Scientist: A tryptophan sits on one strand of this site, beside a patch of hydrophobic residues. The protein is the recombinase RecT from Enterococcus, and the design is a 63-residue minibinder.

Target sequence: MATNESLKNQLAEKPQKQVAPGQLGLKALMNTPTMRKKFEEVLHDNANAFMSNVMTLVSNDSYLADSEPMSIMSGALTAATLNLGLDKNLGYAYLVPFNSKNKQTGKWEKKAQFMLGYKGYIQLAQRSGKYKALNVIEVYEGELKSWNRLTEEFEFDPNGRTSDEVIGYVGFFELLKGFKKTVYWTKQEI

Starting binder: DSFLTKEELKEALELFKPLKEIVEKIAKEGGGDPEFIKALILLFKEAIEVIEELIKAMEEAEQ

Predicted structure:
Amino acid sequence: MATNESLKNQLAEKPQKQVAPGQLGLKALMNTPTMRKKFEEVLHDNANAFMSNVMTLVSNDSYLADSEPMSIMSGALTAATLNLGLDKNLGYAYLVPFNSKNKQTGKWEKKAQFMLGYKGYIQLAQRSGKYKALNVIEVYEGELKSWNRLTEEFEFDPNGRTSDEVIGYVGFFELLKGFKKTVYWTKQEI
Amino acid sequence: DSFLTKEELKEALELFKPLKEIVEKIAKEGGGDPEFIKALILLFKEAIEVIEELIKAMEEAEQ
């Protein structure tokens, strides 16, 4: 049997990393049984992966990392509760740092705020179960066949598109039990 | 089960009003495509107005 001396030597190597102050406090908060239980209640088997992604997000953004750790945790828990990713390139949700003055101490402090992106609003509205459909789309040149403002009859053909020029926007919603409405706005009307 | 109840309409209203307010805040802060966001705000506004009119009609019918 070969000894594992080389594995021991590899494990003995310790990276020296500078950790931002908010990152240390956040790690401590995440390791509490109370916070782990909160994430597990909303995410079940996905809780550990989500919490790890939050630590990665914070480690890659030093400005966010300087925020008060409980504000980061609170915003992350909001995102977890809504089941929305915090990758800012996706446009669903964000943690946005801001400076505020604590009126009791007079000190400036940086806090992370949860912000919902417009794609996040559309997704949450679709998940709510309080209506069947909600959507807005661009209407491109050549796609509009007819719009009757009196009857709200809208006909469009996506195969009729002749350019990338947006000429208007069509919105649609349908409530539970069949109530629905379509509206169209030209680009000038918007 | 065949018609919306007043309670179901009030629940939908409680969803649309906060969403409209938050999208309006994003629009003021310059987030996203401004024309698309204006269309989304207008759709939320239309939905709120329709729901409020339906609730009002139902309350008038109860008198």

How do they meet?

Colleague: That tryptophan is the target's W185. The binder's second helix lies across it and the neighboring strands, while its first helix runs past the target's Y121 and K130. All structures and outcomes here come from computation, not experimental measurement. Each trial is compared with the baseline, the best design so far.

Scientist: What does E8N do in the binder's first helix?

Colleague: It is predicted to be damaging. E8 forms a salt bridge with the target's K177, which a shorter, neutral asparagine cannot keep. That may matter, but the variant has no reliable pose to inspect.

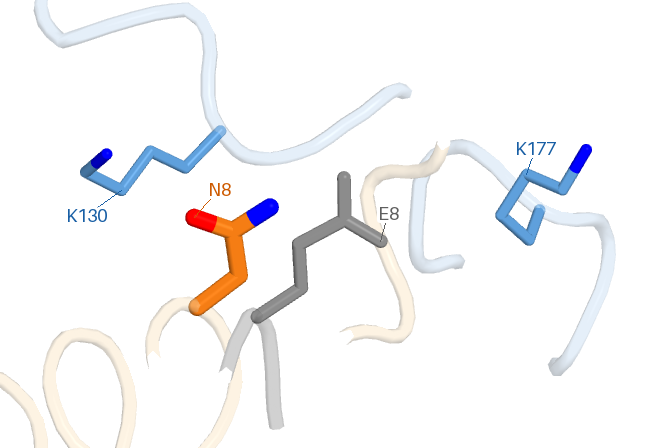
E8N with target residues K130 and K177; close-ups show the old side chain in gray, the new one in orange and target residues in blue. In every panel, a dashed line is a polar contact in that particular model; the description keeps to bonds found in a majority of the models.

Scientist: And F36E, in the second helix?

Colleague: It scores below the baseline. F36 rests against the target's Y118, V136, E138 and Y169. The new placement is uncertain, but glutamate would replace a hydrophobic ring with a negative charge beside the already negative E138.

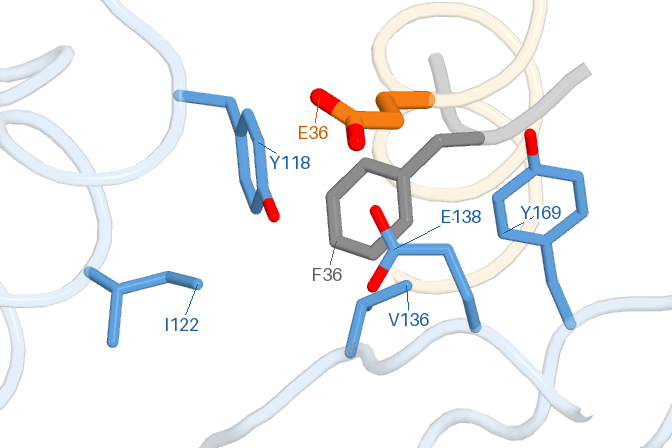
F36E with the target's Y118, I122, V136, E138 and Y169.

Scientist: What about reversing a charge with E46K?

Colleague: It is predicted to be tolerated, with about the same result. The salt bridge to the target's K181 goes, and K46 only grazes E152, K181 and V183. Elsewhere, the binder's K38 gains a hydrogen bond to the backbone of target I190, while binder L19 loses contact with Y121. The bridge seems dispensable, and we keep the baseline.

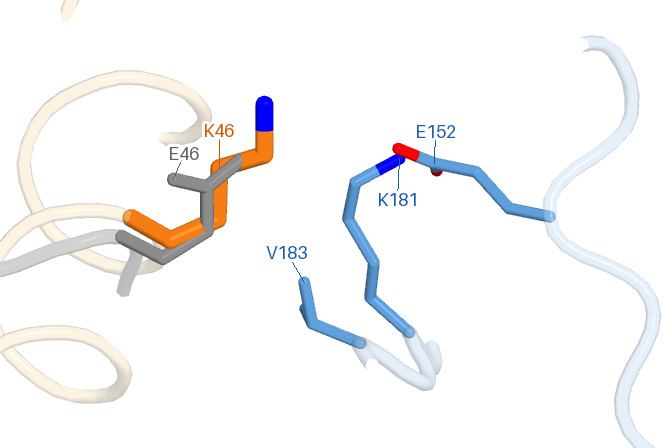
E46K with the target's E152, K181 and V183.

Scientist: Suppose E8Y and L42M come together?

Colleague: Predicted affinity is essentially unchanged. Y8 gives up the K177 bridge, but lies against the target's K130, L175 and L176 and hydrogen-bonds to the backbones of K130 and L176. M42 covers W185 as leucine does, and the binder's V23 leaves Y121. Gains may offset losses, though the substitutions cannot be separated. Neither is carried forward.

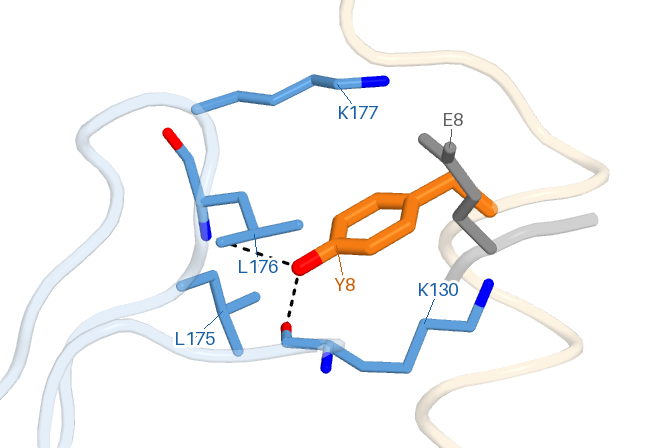
E8Y with the target's K130, L175, L176 and K177.

Scientist: How does L19V fare?

Colleague: It is expected to hurt. L19, in the first helix, leans on the target's Y121. Valine is shorter and less comfortable in a helix, so it may fail to reach that ring, although the model cannot place this variant with confidence.

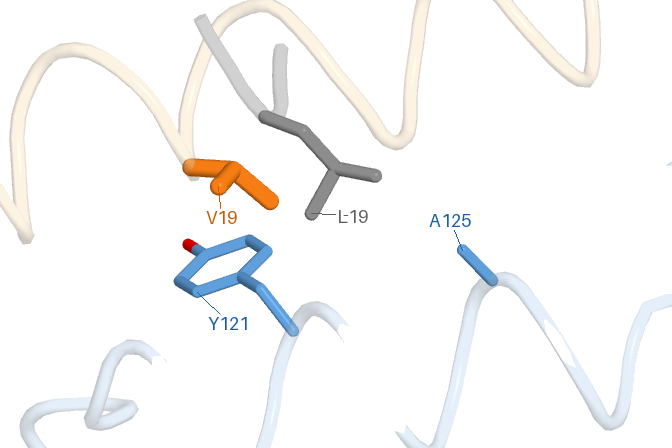
L19V with the target's Y121 and A125.

Scientist: Then A12Q with L43Y?

Colleague: The pair is predicted to bind more weakly, and its pose is doubtful. A12 only brushes the target's K130, whereas L43 nestles among V136, G171, F172 and F173. Tyrosine could be too bulky or polar for that hollow, but the glutamine could also be responsible.

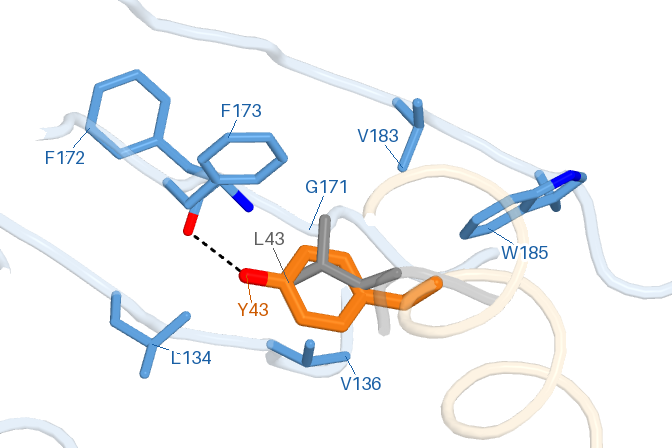
L43Y with the target's L134, V136, G171, F172, F173, V183 and W185.

Scientist: What happens with K38N and A39L?

Colleague: Predicted affinity is lower. In the baseline, K38 touches the target's I190, and A39 sits against Y169 and W185. Asparagine shortens one side chain, while leucine may crowd those rings. With paired substitutions and no dependable structure, the cause stays open.

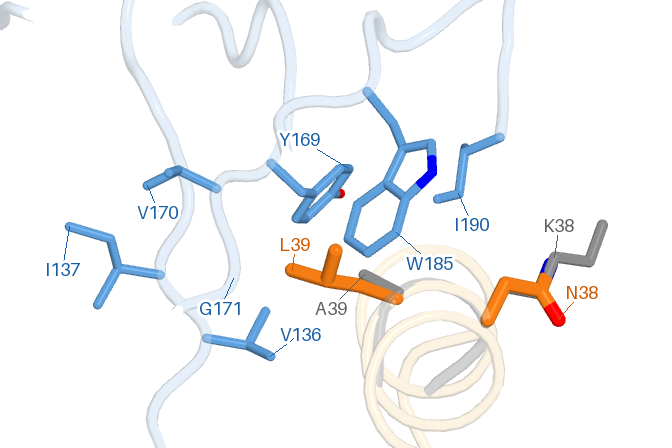
A39L and K38N, laid onto the earlier design's pose, with the target's V136, I137, Y169, V170, G171, W185 and I190.

Scientist: And F3M with I26L?

Colleague: They score about level with the baseline, which stays. In the binder's opening loop, F3 has a backbone hydrogen bond to the target's K177, while M3 makes only glancing contact. L26 keeps the target's Y121 and adds L116, and the binder's K38 gains a hydrogen bond to the I190 backbone. The rearrangement brings no clear net benefit.

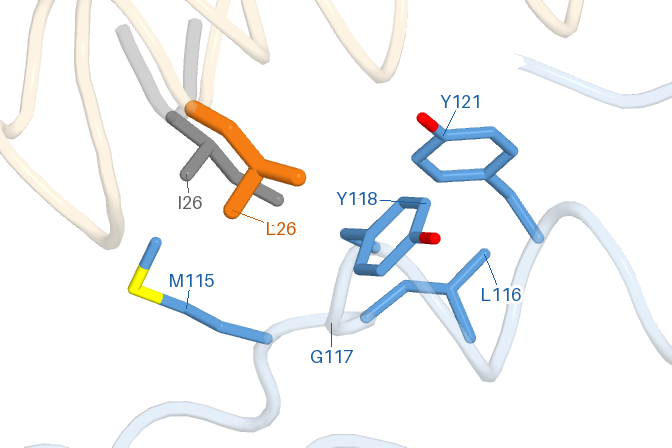
I26L with the target's M115, L116, G117, Y118 and Y121.

Scientist: What does E46Q do?

Colleague: This substitution is predicted to be damaging, and leaves the binder's position unresolved. Glutamine cannot form the salt bridge to the target's K181, but neither can lysine, which is tolerated. The contacts do not explain the difference.

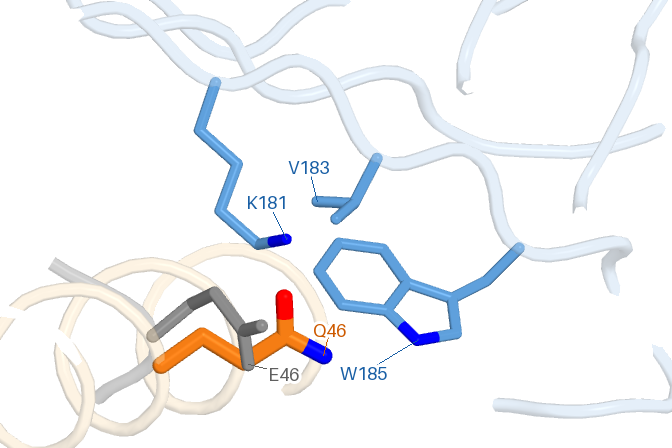
E46Q with the target's K181, V183 and W185.

Scientist: How about A47D, one residue along?

Colleague: It scores below the baseline. A47 faces the target's F173. No trustworthy pose emerges, but aspartate would put extra bulk and a charge against a hydrophobic ring, where it would probably be poorly hydrated.

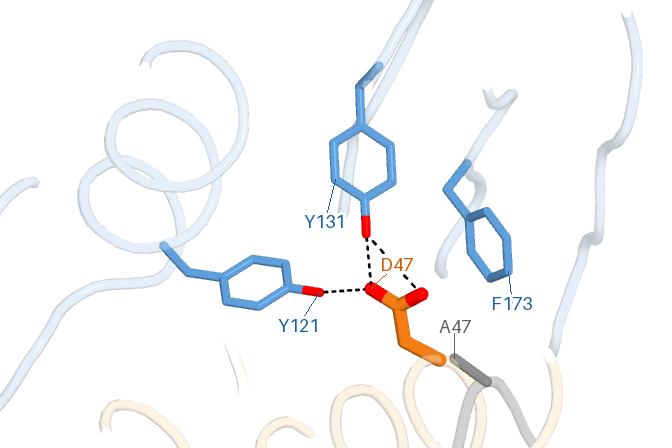
A47D with the target's Y121, Y131 and F173.

Scientist: And A39G on its own?

Colleague: It is predicted to bind more weakly. Glycine removes the methyl group that meets the target's Y169 and W185, and it also tends to loosen helices. Either could contribute, since the modelled complex is too uncertain to distinguish them.

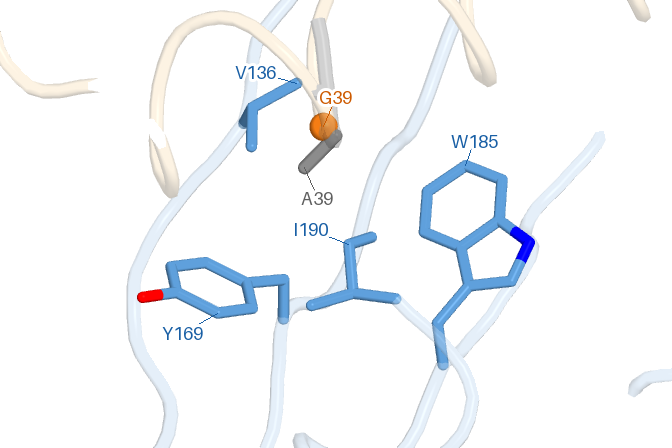
A39G, laid onto the earlier design's pose, with the target's V136, Y169, W185 and I190.

Scientist: What about E8F?

Colleague: That is expected to hurt, with no well-defined pose. Phenylalanine lacks both the charge that pairs with the target's K177 and tyrosine's hydroxyl. Perhaps this position needs a polar group with enough reach, which would also fit asparagine's result. The tyrosine comparison is tentative because that trial includes L42M.

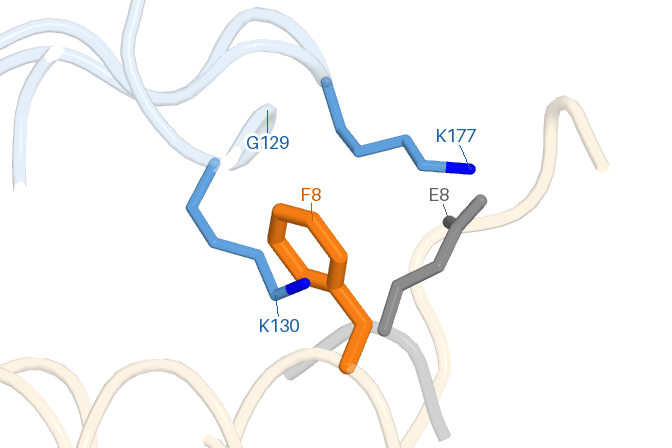
E8F with the target's G129, K130 and K177.

Scientist: What does shortening a side chain with E35D do?

Colleague: It is predicted to be advantageous, and D35 enters the baseline. Near the start of the second helix, it still touches the target's Y169 and I190, but loses glutamate's hydrogen bond to Y169 and its contact with K187. The binder's L43 also loses F173. These losses do not account for the improvement.

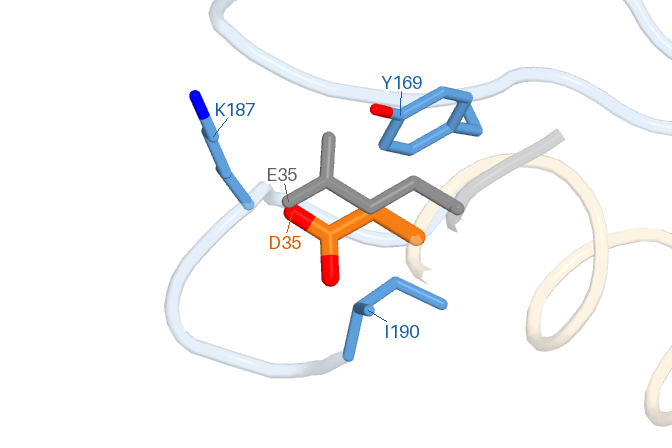
E35D with the target's Y169, K187 and I190.

Scientist: On that baseline, what about A39K with A47I?

Colleague: Predicted affinity is far lower, and the docking is unreliable. One alanine lies against the target's Y169 and W185, the other against F173. Larger side chains may prevent the helix from settling close to the strands, though neither substitution can be singled out.

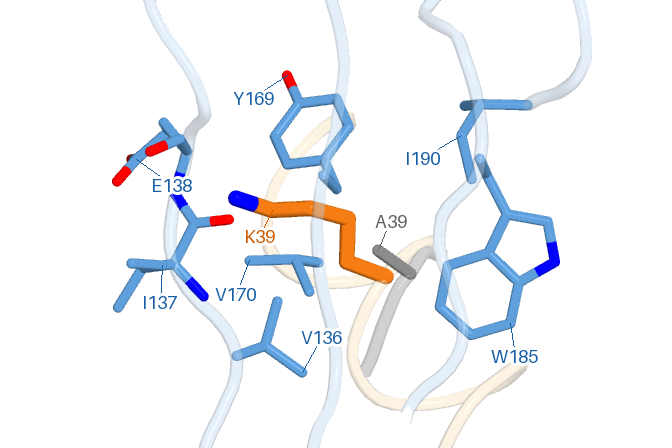
A39K, laid onto the earlier design's pose, with the target's V136, I137, E138, Y169, V170, W185 and I190.

Scientist: And A47M alone?

Colleague: It scores far below the baseline. Methionine is hydrophobic and flexible, so it might seem a good partner for the target's F173. Its placement is unresolved, but alongside aspartate and the paired isoleucine, the result suggests there is little room beyond alanine's methyl group.

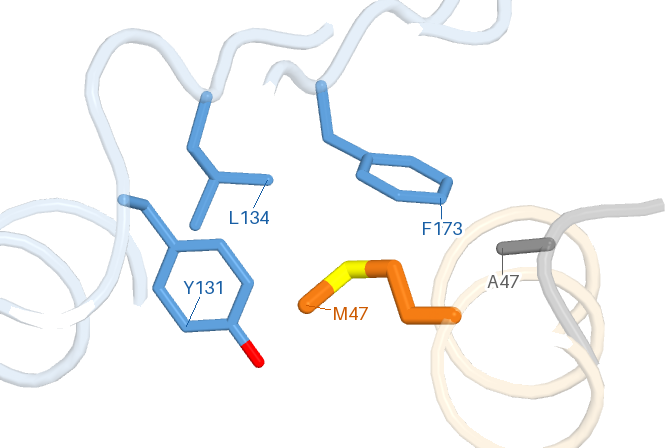
A47M with the target's Y131, L134 and F173.

Scientist: What happens with L40Y?

Colleague: It is predicted to bind far more tightly and becomes the baseline. L40, in the second helix, contacts the target's Y118, I122 and V136. Y40 keeps these, extends to L134 and N135, and hydrogen-bonds to the V136 backbone. The ring probably fills spare space while its hydroxyl finds a partner on the strand. Other binder contacts shift too: A39 gains V136, F36 trades Y118 for I137, and E8 rests against L176 instead of K177.

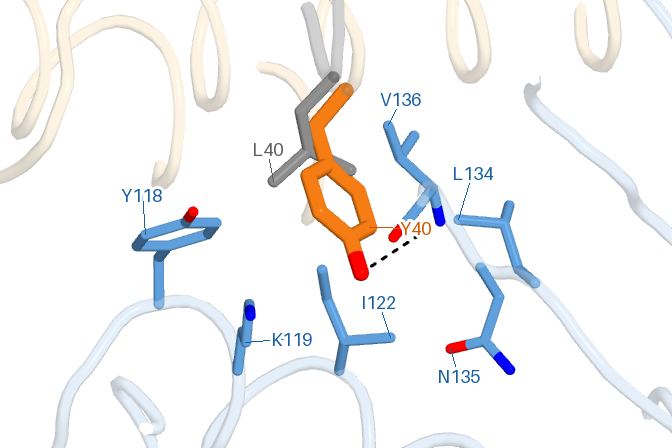
L40Y with the target's Y118, K119, I122, L134, N135 and V136.

Scientist: And L4Y together with F36L?

Colleague: The pair scores above the baseline, and both are kept. In the opening loop, Y4 retains leucine's contacts with the target's L175, K177 and F179, drops L176, and adds hydrogen bonds to the backbones of K177, G178 and F179. L36 keeps V136, E138 and Y169 but gives up K119 and I137. Elsewhere, binder I26 gains Y121, while E8 loses L176, F16 loses L175 and L19 loses A125. The new hydrogen bonds may secure the loop, but neither substitution is tested alone.

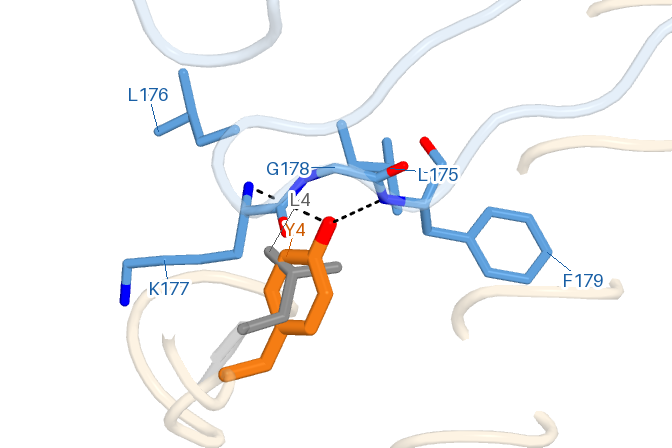
L4Y with the target's L175, L176, K177, G178 and F179.

Scientist: Which design is best overall?

Colleague: The one carrying L4Y, E35D, F36L and L40Y. It is predicted to bind far more tightly than the start, with a confidently modelled interface.

Final binder: DSFYTKEELKEALELFKPLKEIVEKIAKEGGGDPDLIKAYILLFKEAIEVIEELIKAMEEAEQ

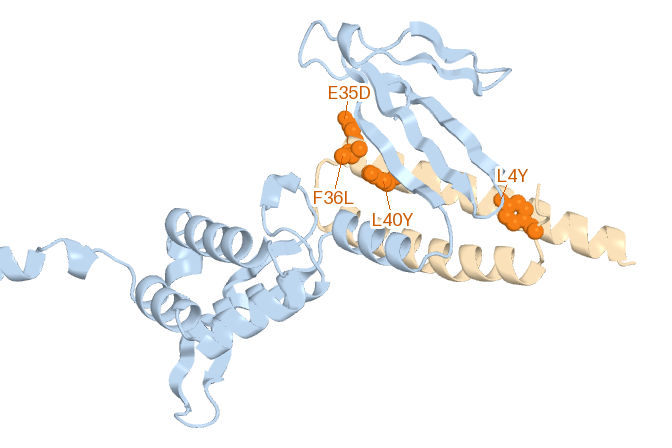
The whole final complex, with the target in pale blue, the binder in pale orange and side chains that differ from the start as orange spheres.

Scientist: So what does this target want from a binder?

Colleague: The predictions favor a closely fitted, mostly hydrophobic helix face over its strands. On the binder, that means alanine at 39 against Y169 and W185, alanine at 47 against F173, and tyrosine at 40 to cover I122 and L134 and hydrogen-bond to the V136 backbone. They also support leucine at 19 against Y121, a hydrophobic residue at 36 and, less certainly, leucine at 43.

Around the edges, they favor aspartate at 35 and, in combination with L36, tyrosine at 4 beside the target's K177 to F179. Glutamate suits 8 and 46, though neither salt bridge appears indispensable. They disfavor enlarging A47, glycine and probably bulk at 39, valine at 19, acidic residues at 36 or 47, asparagine or phenylalanine at 8, and glutamine at 46.